# A minibinder against a CoA-binding protein

The target is a CoA-binding protein, or possibly one domain of it, and the binder is a helical miniprotein of 74 residues.

Target sequence: MSPDQVKQILLDTKTIAVVGMSSRADRPSNDVPKYLKEHGYQIVPINPNAQEILGEKAYPNLLAIPPELKIDTVQIFLRSEEVLPVVQDAIKIGAKAIWMQEGVRNEQAAVRAEEAGLLVVQDRCMRAAHRFFFAEPKK

Starting binder: MTEEEKEELDEFLRVIRKKLGENANEEQVFDFFLKHLDSMDSEEGDEELSRAMRAFYRLFKKYGGKEVMDYLFR

Predicted starting complex, target first:
Amino acid sequence: MSPDQVKQILLDTKTIAVVGMSSRADRPSNDVPKYLKEHGYQIVPINPNAQEILGEKAYPNLLAIPPELKIDTVQIFLRSEEVLPVVQDAIKIGAKAIWMQEGVRNEQAAVRAEEAGLLVVQDRCMRAAHRFFFAEPKK
Amino acid sequence: MTEEEKEELDEFLRVIRKKLGENANEEQVFDFFLKHLDSMDSEEGDEELSRAMRAFYRLFKKYGGKEVMDYLFR
Repeated sequence: MSPDQVKQILLDTKTIAVVGMSSRADRPSNDVPKYLKEHGYQIVPINPNAQEILGEKAYPNLLAIPPELKIDTVQIFLRSEEVLPVVQDAIKIGAKAIWMQEGVRNEQAAVRAEEAGLLVVQDRCMRAAHRFFFAEPKK
Repeated sequence: MTEEEKEELDEFLRVIRKKLGENANEEQVFDFFLKHLDSMDSEEGDEELSRAMRAFYRLFKKYGGKEVMDYLFR
């Protein structure tokens, strides 16, 4: 996937479902979505053990999200072997892109998503990509 | 792009391929850059890499991704 294709995902995304989102501020699965929320993205936390994270209502899984809440990108902070079922649910809810965070890579899940027409990013921090395209470099 | 700017991009690719291998493609180079973005201004790391990354980032922002990457992987 080219840099321009990655940028286009960031430009086209409004609402991100964050699977494996933590309520702990010291985790990347909290800190990264916090950055994204601060930069204009709507965050939908997915965590079976939380009612609310970062002031947003949390849902136990992707299928529990109300259908009127359209999800553009499913961001995944799970172990790589846990990704495939989440991608299957992302397809069911009509997501447009799968974004596997750093350390998360699952080729079977990627093939499944691509066959269903979803864009796939693996092993990449969405915050780092956003900073790359939209932040000014430090001098 | 000026000839000096092209030379900076050629140097960037040479430096990055020392880290990733001579067959590194556009996606691998971009991914490497993203993973090291926060350290490119660091005085603690590889100064050759930091200078190359700063040059690449400046030119990427100036000309856009398509022009820079098309030149690098022409």

The site joins the target's N-terminal Pro3 and Val6 with Asp123, Arg124, a helix bearing Arg131, Phe132 and Phe133, and the tail beyond. Binder helices 2 and 3 face it.

All structures and outcomes here come from prediction, not from an assay. Each step alters the running best, initially the starting binder, and its swaps are carried forward only if the variant improves on it.

## The face of helices 2 and 3

Step 1. Relative to the running best, D38Q/K61E weakens the predicted association. The binder's Asp38 forms a salt bridge with the target's Arg131, and its Lys61 hydrogen-bonds to the target backbone at Phe132, Phe133 and Ala135. Gln lacks the charge and Glu cannot donate to carbonyls, so either could be costly. The variant has no reliable pose to inspect.

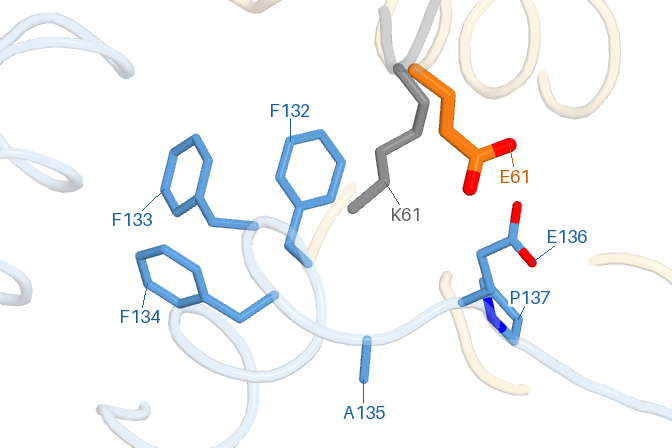
K61E near the target's Phe132, Phe133 and Ala135, with the old side chain gray, the new one orange and target residues blue. Here and below, any dashes link polar atoms that lie close in one sampled model; the text counts only contacts that most of the models share.

Step 2. L34Q/F60W is computed to be unfavorable. The binder's Leu34 rests on the target's Arg124, Ala129 and Phe132, and its Phe60 on Pro3, Phe132 and Phe133. A polar amide or a larger ring may disturb this hydrophobic patch, though the variant's placement is uncertain.

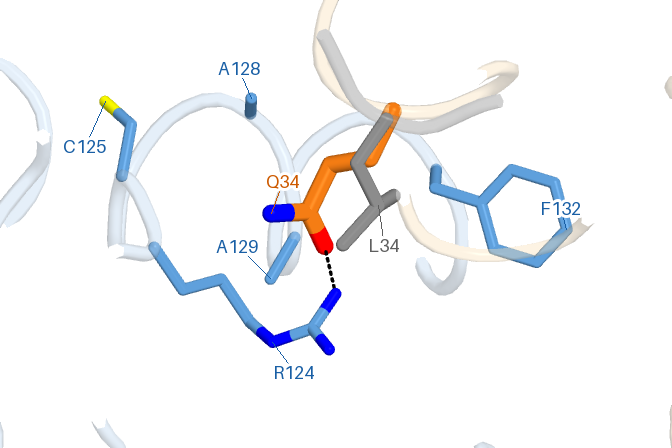
L34Q beside the target's Arg124, Ala129 and Phe132.

Step 3. For F30L/D41Q, predicted binding is much lower. The binder's Phe30 spans the target's Pro3, Val6, Arg124, Phe132 and Phe133, while its Asp41 lies against Lys138. Leu probably cannot fill the ring's space, but there is no dependable pose, and the lost charge may also matter.

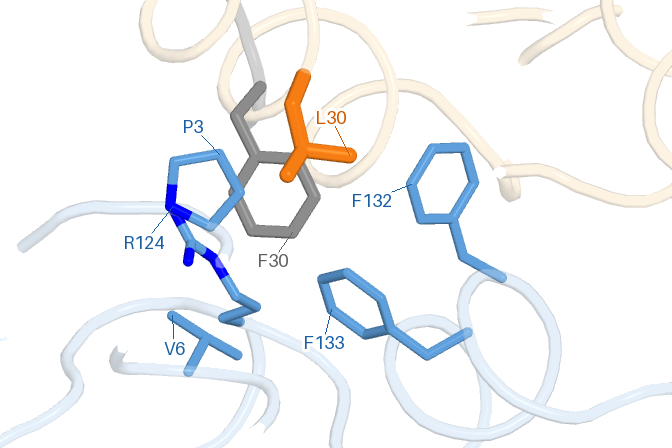
F30L among the target's Pro3, Val6, Arg124, Phe132 and Phe133.

Step 4. Against the running best, L37I/M69Q wins on predicted affinity, and both swaps are kept. The binder's Ile37 retains Leu's contacts with the target's Arg131 and Phe132 and adds Ala128, perhaps through a better-fitting branch. Position 69, in helix 4, only grazes Pro3 before and after. Elsewhere, the binder's Glu27 gains a salt bridge to Arg124 and its Phe60 leaves Pro3. Neither swap can be credited alone.

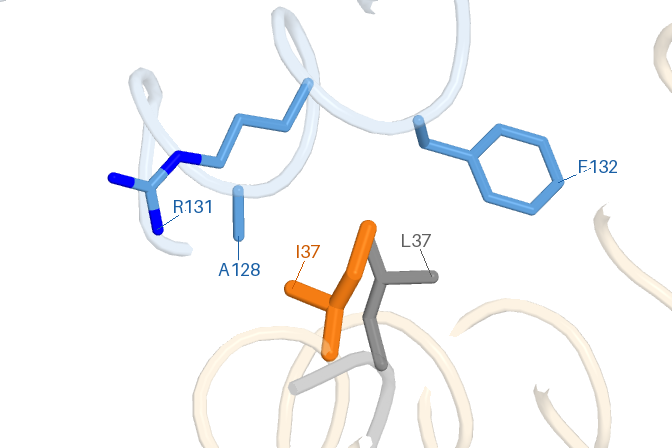
L37I against the target's Ala128, Arg131 and Phe132.

Step 5. Where L34M/K35S is made, modelled affinity drops sharply and no trustworthy pose emerges. Ser cannot keep the binder's salt bridge from Lys35 to the target's Asp123. Flexible Met may also fit less snugly than Leu34 against Arg124, Ala128, Ala129 and Phe132.

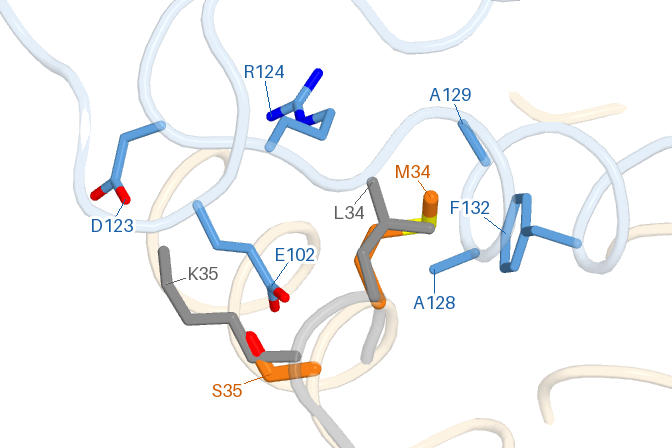
L34M/K35S near the target's Asp123, Arg124, Ala129 and Phe132.

## Helix 4 and the loop before helix 2

Step 6. Following D70S, the target is expected to be bound about as well as by the running best. Neither Asp nor Ser at this helix 4 position holds a contact with the target, so the charge seems dispensable. Asp70 stays.

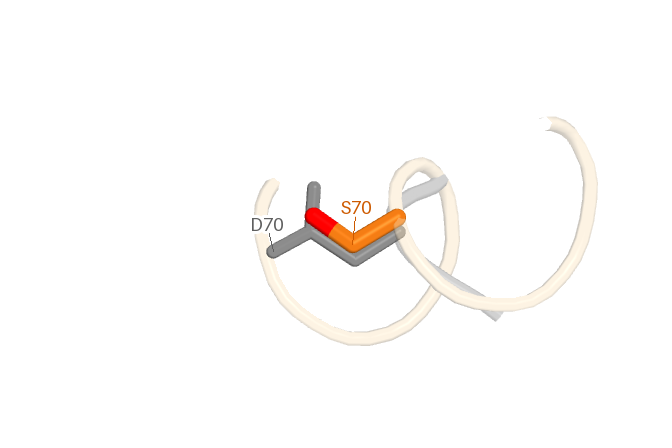
D70S, with no target residue close enough to draw.

Step 7. Relative to the running best, A24V leaves the predicted association essentially unchanged. This binder loop position makes no lasting target contact as Ala or Val, so the added bulk apparently goes unused. Ala24 stays.

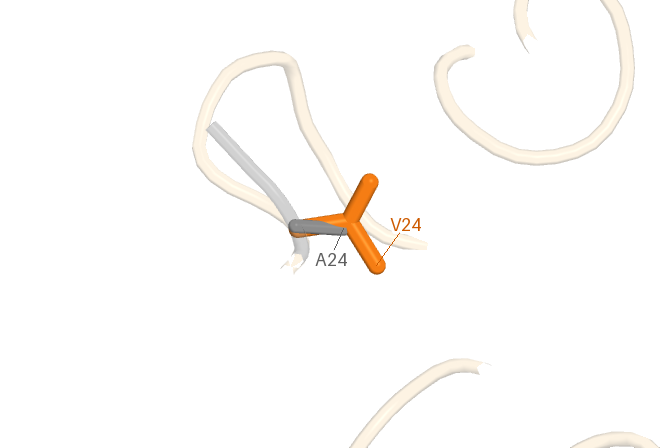
A24V, with no target residue nearby.

## Around the target's Arg124 and Phe132

Step 8. F30Y/F56M is strongly unfavorable in the prediction, with no convincing pose. Tyr may force a hydroxyl into the largely nonpolar surroundings of the binder's Phe30. Met also removes the helix 3 ring that lies against the target's Phe132.

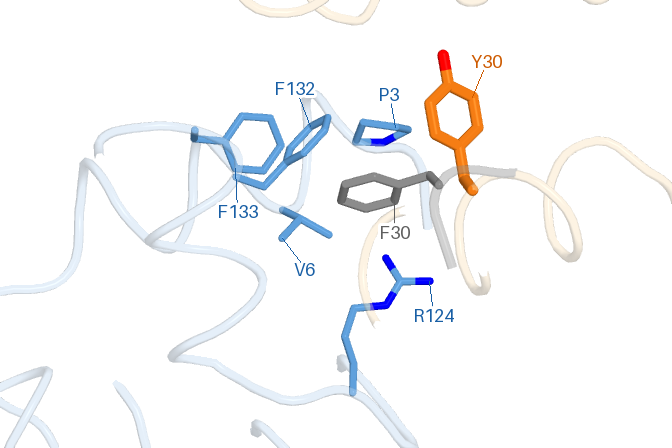
F30Y among the target's Pro3, Val6, Arg124, Phe132 and Phe133.

Step 9. For D31A/F33I, computed binding is lower. The binder's Ile33 still meets the target's Phe132, but Ala31 only brushes Arg124, where Asp formed a salt bridge. The binder's Glu27, Phe30 and Leu34 lose Arg124 too, which suggests that Asp31 holds this long side chain in place for its neighbors.

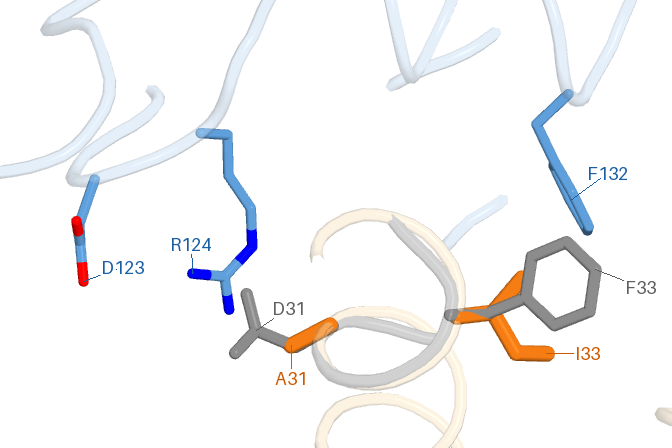
D31A/F33I near the target's Asp123, Arg124 and Phe132.

## The target's tail and the binder's outer positions

Step 10. Against the running best, E43D/Y57D wins on predicted affinity by a wide margin, and both swaps are carried forward. Binder loop position 43 has no stable target contact either way. In helix 3, Tyr57 hydrogen-bonds to the target backbone at Arg131 and Ala135 and leans on Phe132 and Pro137, whereas Asp57 only skims those last two. Meanwhile, the binder's Ile37 and Lys61 gain hydrogen bonds to Arg131. Removing the ring may let the helices settle closer, although Y57D is not tested alone.

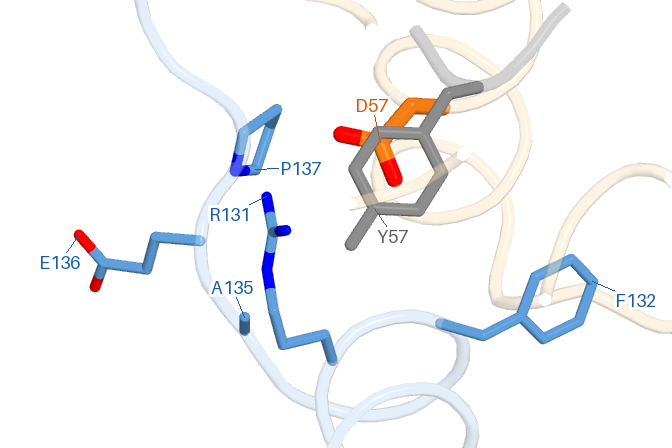
Y57D beside the target's Arg131, Phe132, Ala135 and Pro137.

Step 11. Where S39A is made, predicted affinity climbs, and Ala39 joins the running best. Neither residue has a persistent target contact. The binder even loses links from Ile37 to the target's Arg131, Asp38 to Arg127 and Asp41 to Lys138, so contacts do not explain the gain. Ala's helix-forming tendency may steady helix 2.

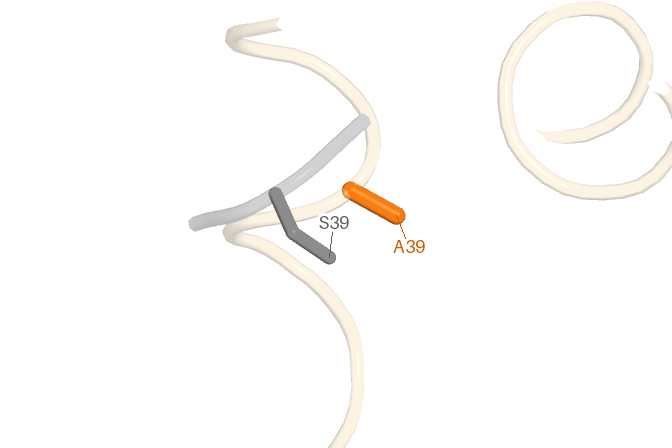
S39A, with no target residue within drawing range.

Step 12. Following D57M/F60Y, the target is expected to be bound far worse than by the running best. The binder's Met57 rests on the target's Pro137, and its Tyr60 keeps Phe's contacts with Phe132 and Phe133. However, the binder's Lys61 loses its bond to the Arg131 backbone, and its Glu27 leaves Ser2. Either the longer chain or the new hydroxyl could shift the fit.

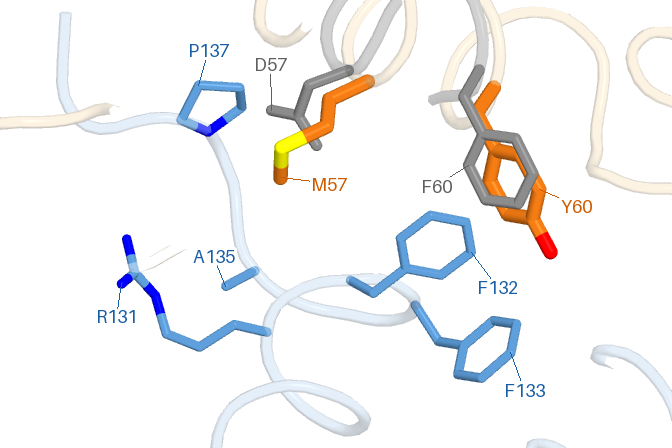
D57M/F60Y near the target's Phe132, Phe133 and Pro137.

Step 13. Relative to the running best, A24V/D57M greatly weakens the modelled association. The binder's Met57 now meets the target's Phe132, while Val24 stays clear. The Lys61–Arg131 and Glu27–Ser2 links again disappear. Since A24V was neutral in an earlier background, Met57 is the likelier cause.

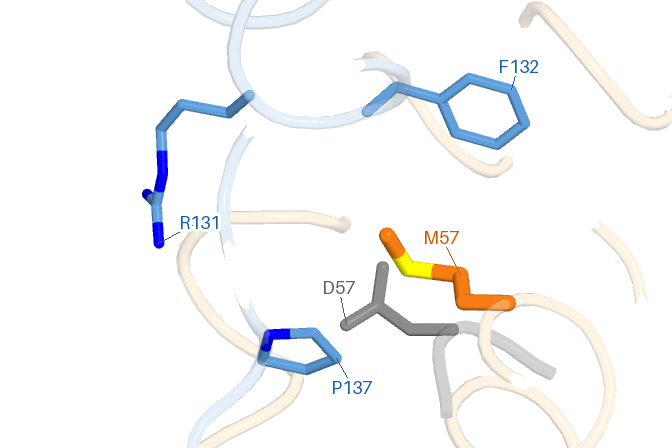
D57M beside the target's Arg131, Phe132 and Pro137.

Step 14. V15I/K18E is predicted to be unfavorable. Both positions lie in binder helix 1 and make no regular target contact before or after, so contacts offer no explanation. Altered internal packing or overall charge might be responsible.

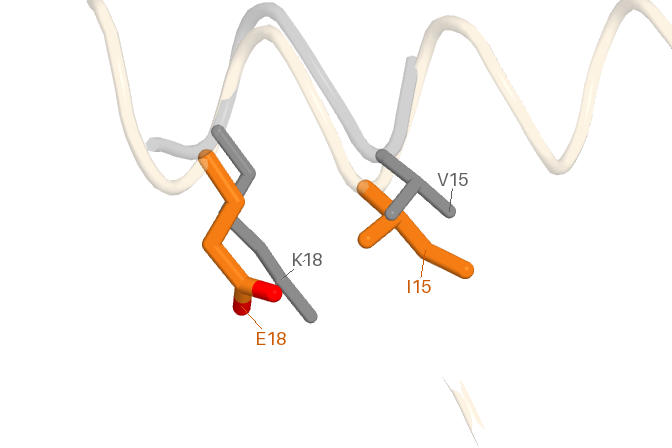
V15I/K18E, with no target residue close enough to show.

Step 15. For S50A/D57M, computed binding is much lower. Binder position 50, in helix 3, remains out of contact, and Met57 only grazes the target's Arg131 and Ala135. Salt bridges appear from the binder's Glu27 to Arg124, Asp38 to Arg127 and Lys61 to Glu136. They apparently cannot offset Lys61 losing the backbone of Arg131 and Ala135, and Glu27 losing Ser2.

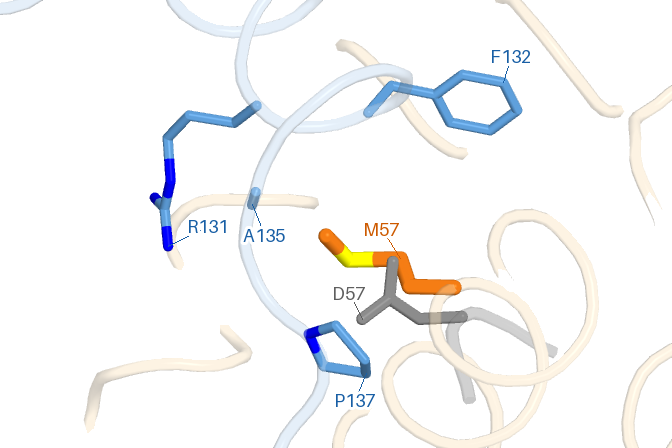
D57M near the target's Arg131, Phe132, Ala135 and Pro137.

## The aromatic cluster and its rim

Step 16. Against the running best, F33A/F60Y loses heavily on predicted affinity. The binder's Ala33 hardly reaches the target's Phe132, which Phe33 covered, while Tyr60 retains Phe132 and Phe133. The binder's Glu26 and Glu27 also leave Pro3 and Ser2. A gap beside Phe132 is a plausible cause, though the hydroxyl may contribute.

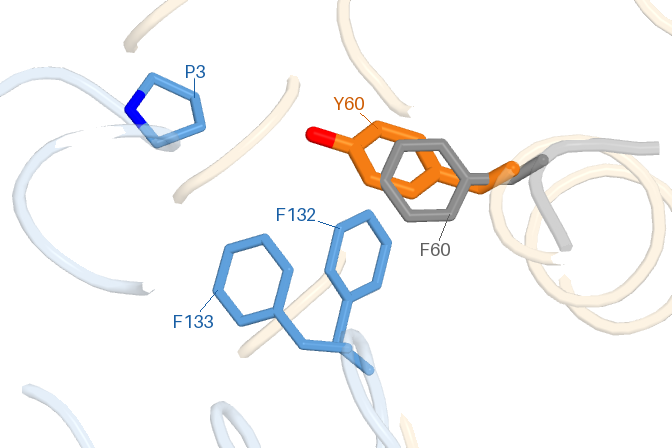
F60Y beside the target's Pro3, Phe132 and Phe133.

Step 17. Where I16V/D57M is made, modelled affinity falls steeply. Binder position 16, in helix 1, stays away from the target, and Met57 lies on the target's Pro137. Helix 2 gains polar links to Arg124, Arg127 and Arg131, yet Lys61–Arg131 and Glu27–Ser2 vanish. Every Met57 variant shares these losses, suggesting that Met displaces the binder whatever it touches.

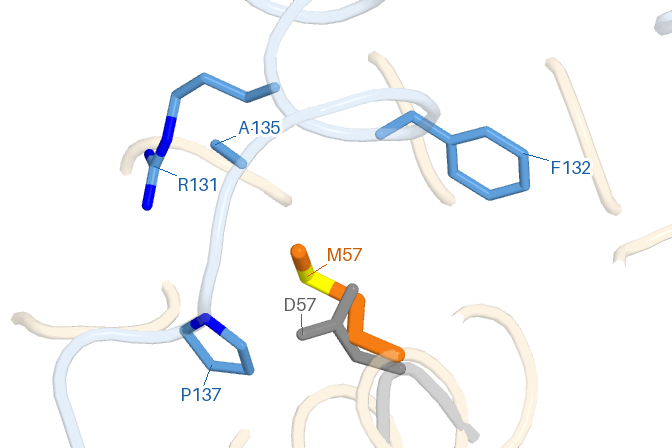
D57M with the target's Arg131, Phe132, Ala135 and Pro137.

Step 18. Following F33A/H36N, the target is expected to be bound far worse than by the running best. Binder position 36 has no firm target contact as His or Asn, and Ala33 again scarcely reaches the target's Phe132. The binder's Met40 and Asp41 pick up Pro137 and Lys138, while its Glu26 and Glu27 release Pro3 and Ser2. The resemblance to step 16 points toward the missing ring.

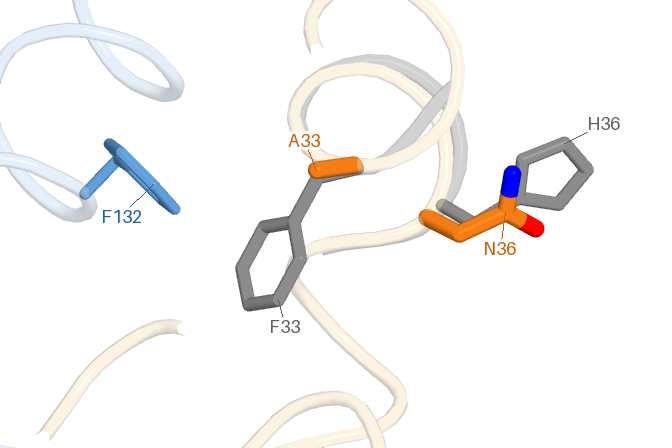
F33A/H36N with the target's Phe132.

Step 19. Relative to the running best, F30Y/K61D greatly weakens the predicted association and leaves no reliable pose. Tyr again brings a hydroxyl to the binder's Phe30 position. Asp cannot replace the bonds from the binder's Lys61 to the target backbone at Arg131, Phe132 and Ala135, and probably cannot reach Pro137. Either swap could be responsible.

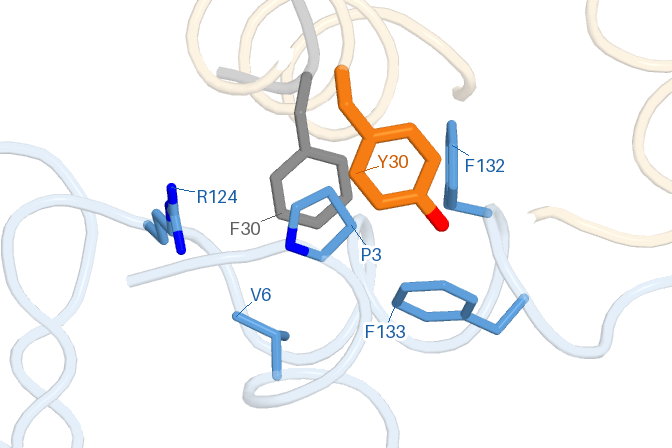
F30Y, laid onto the earlier design's pose, among the target's Pro3, Val6, Arg124, Phe132 and Phe133.

## The whole interface

The overall best is the step 11 design, carrying L37I/S39A/E43D/Y57D/M69Q. It is predicted to bind far better than the starting binder, with a confidently modelled interface.

Final binder: MTEEEKEELDEFLRVIRKKLGENANEEQVFDFFLKHIDAMDSDEGDEELSRAMRAFDRLFKKYGGKEVQDYLFR

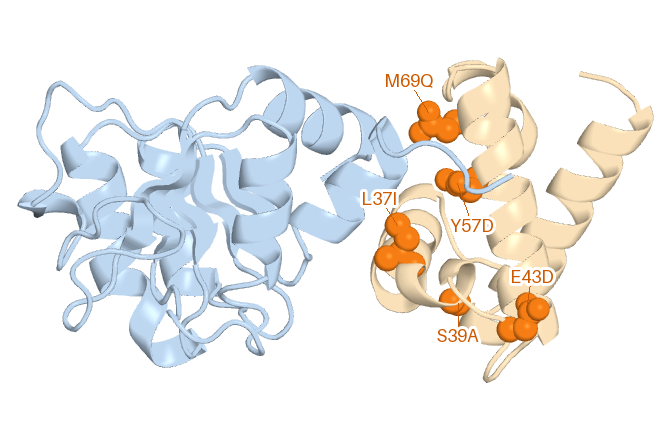
The final complex, with the target pale blue, the binder pale orange and side chains that differ from the start as orange spheres.

The predictions favor a hydrophobic cradle around the target's Phe132, built from the binder's Phe30, Phe33, Leu34, Ile37, Phe56 and Phe60, with Phe30 also reaching Pro3, Val6 and Phe133. Around it, they favor acids at binder positions 31, 38 and 41 facing the target's Arg124, Arg131 and Lys138, and Lys61 donating hydrogen bonds to the target backbone. The binder's Glu26 and Glu27 cover the target's N-terminus. Short Asp is preferred at 57, and Ala at 39.

Most swaps come in pairs, so individual blame is inferred. With that caveat, the predictions argue against shrinking the rings at 30, 33 and 56, enlarging those at 30 and 60, replacing Leu34, removing the charges at 31, 35, 38 and 41, placing an acid at 61, or filling position 57 with Tyr or Met.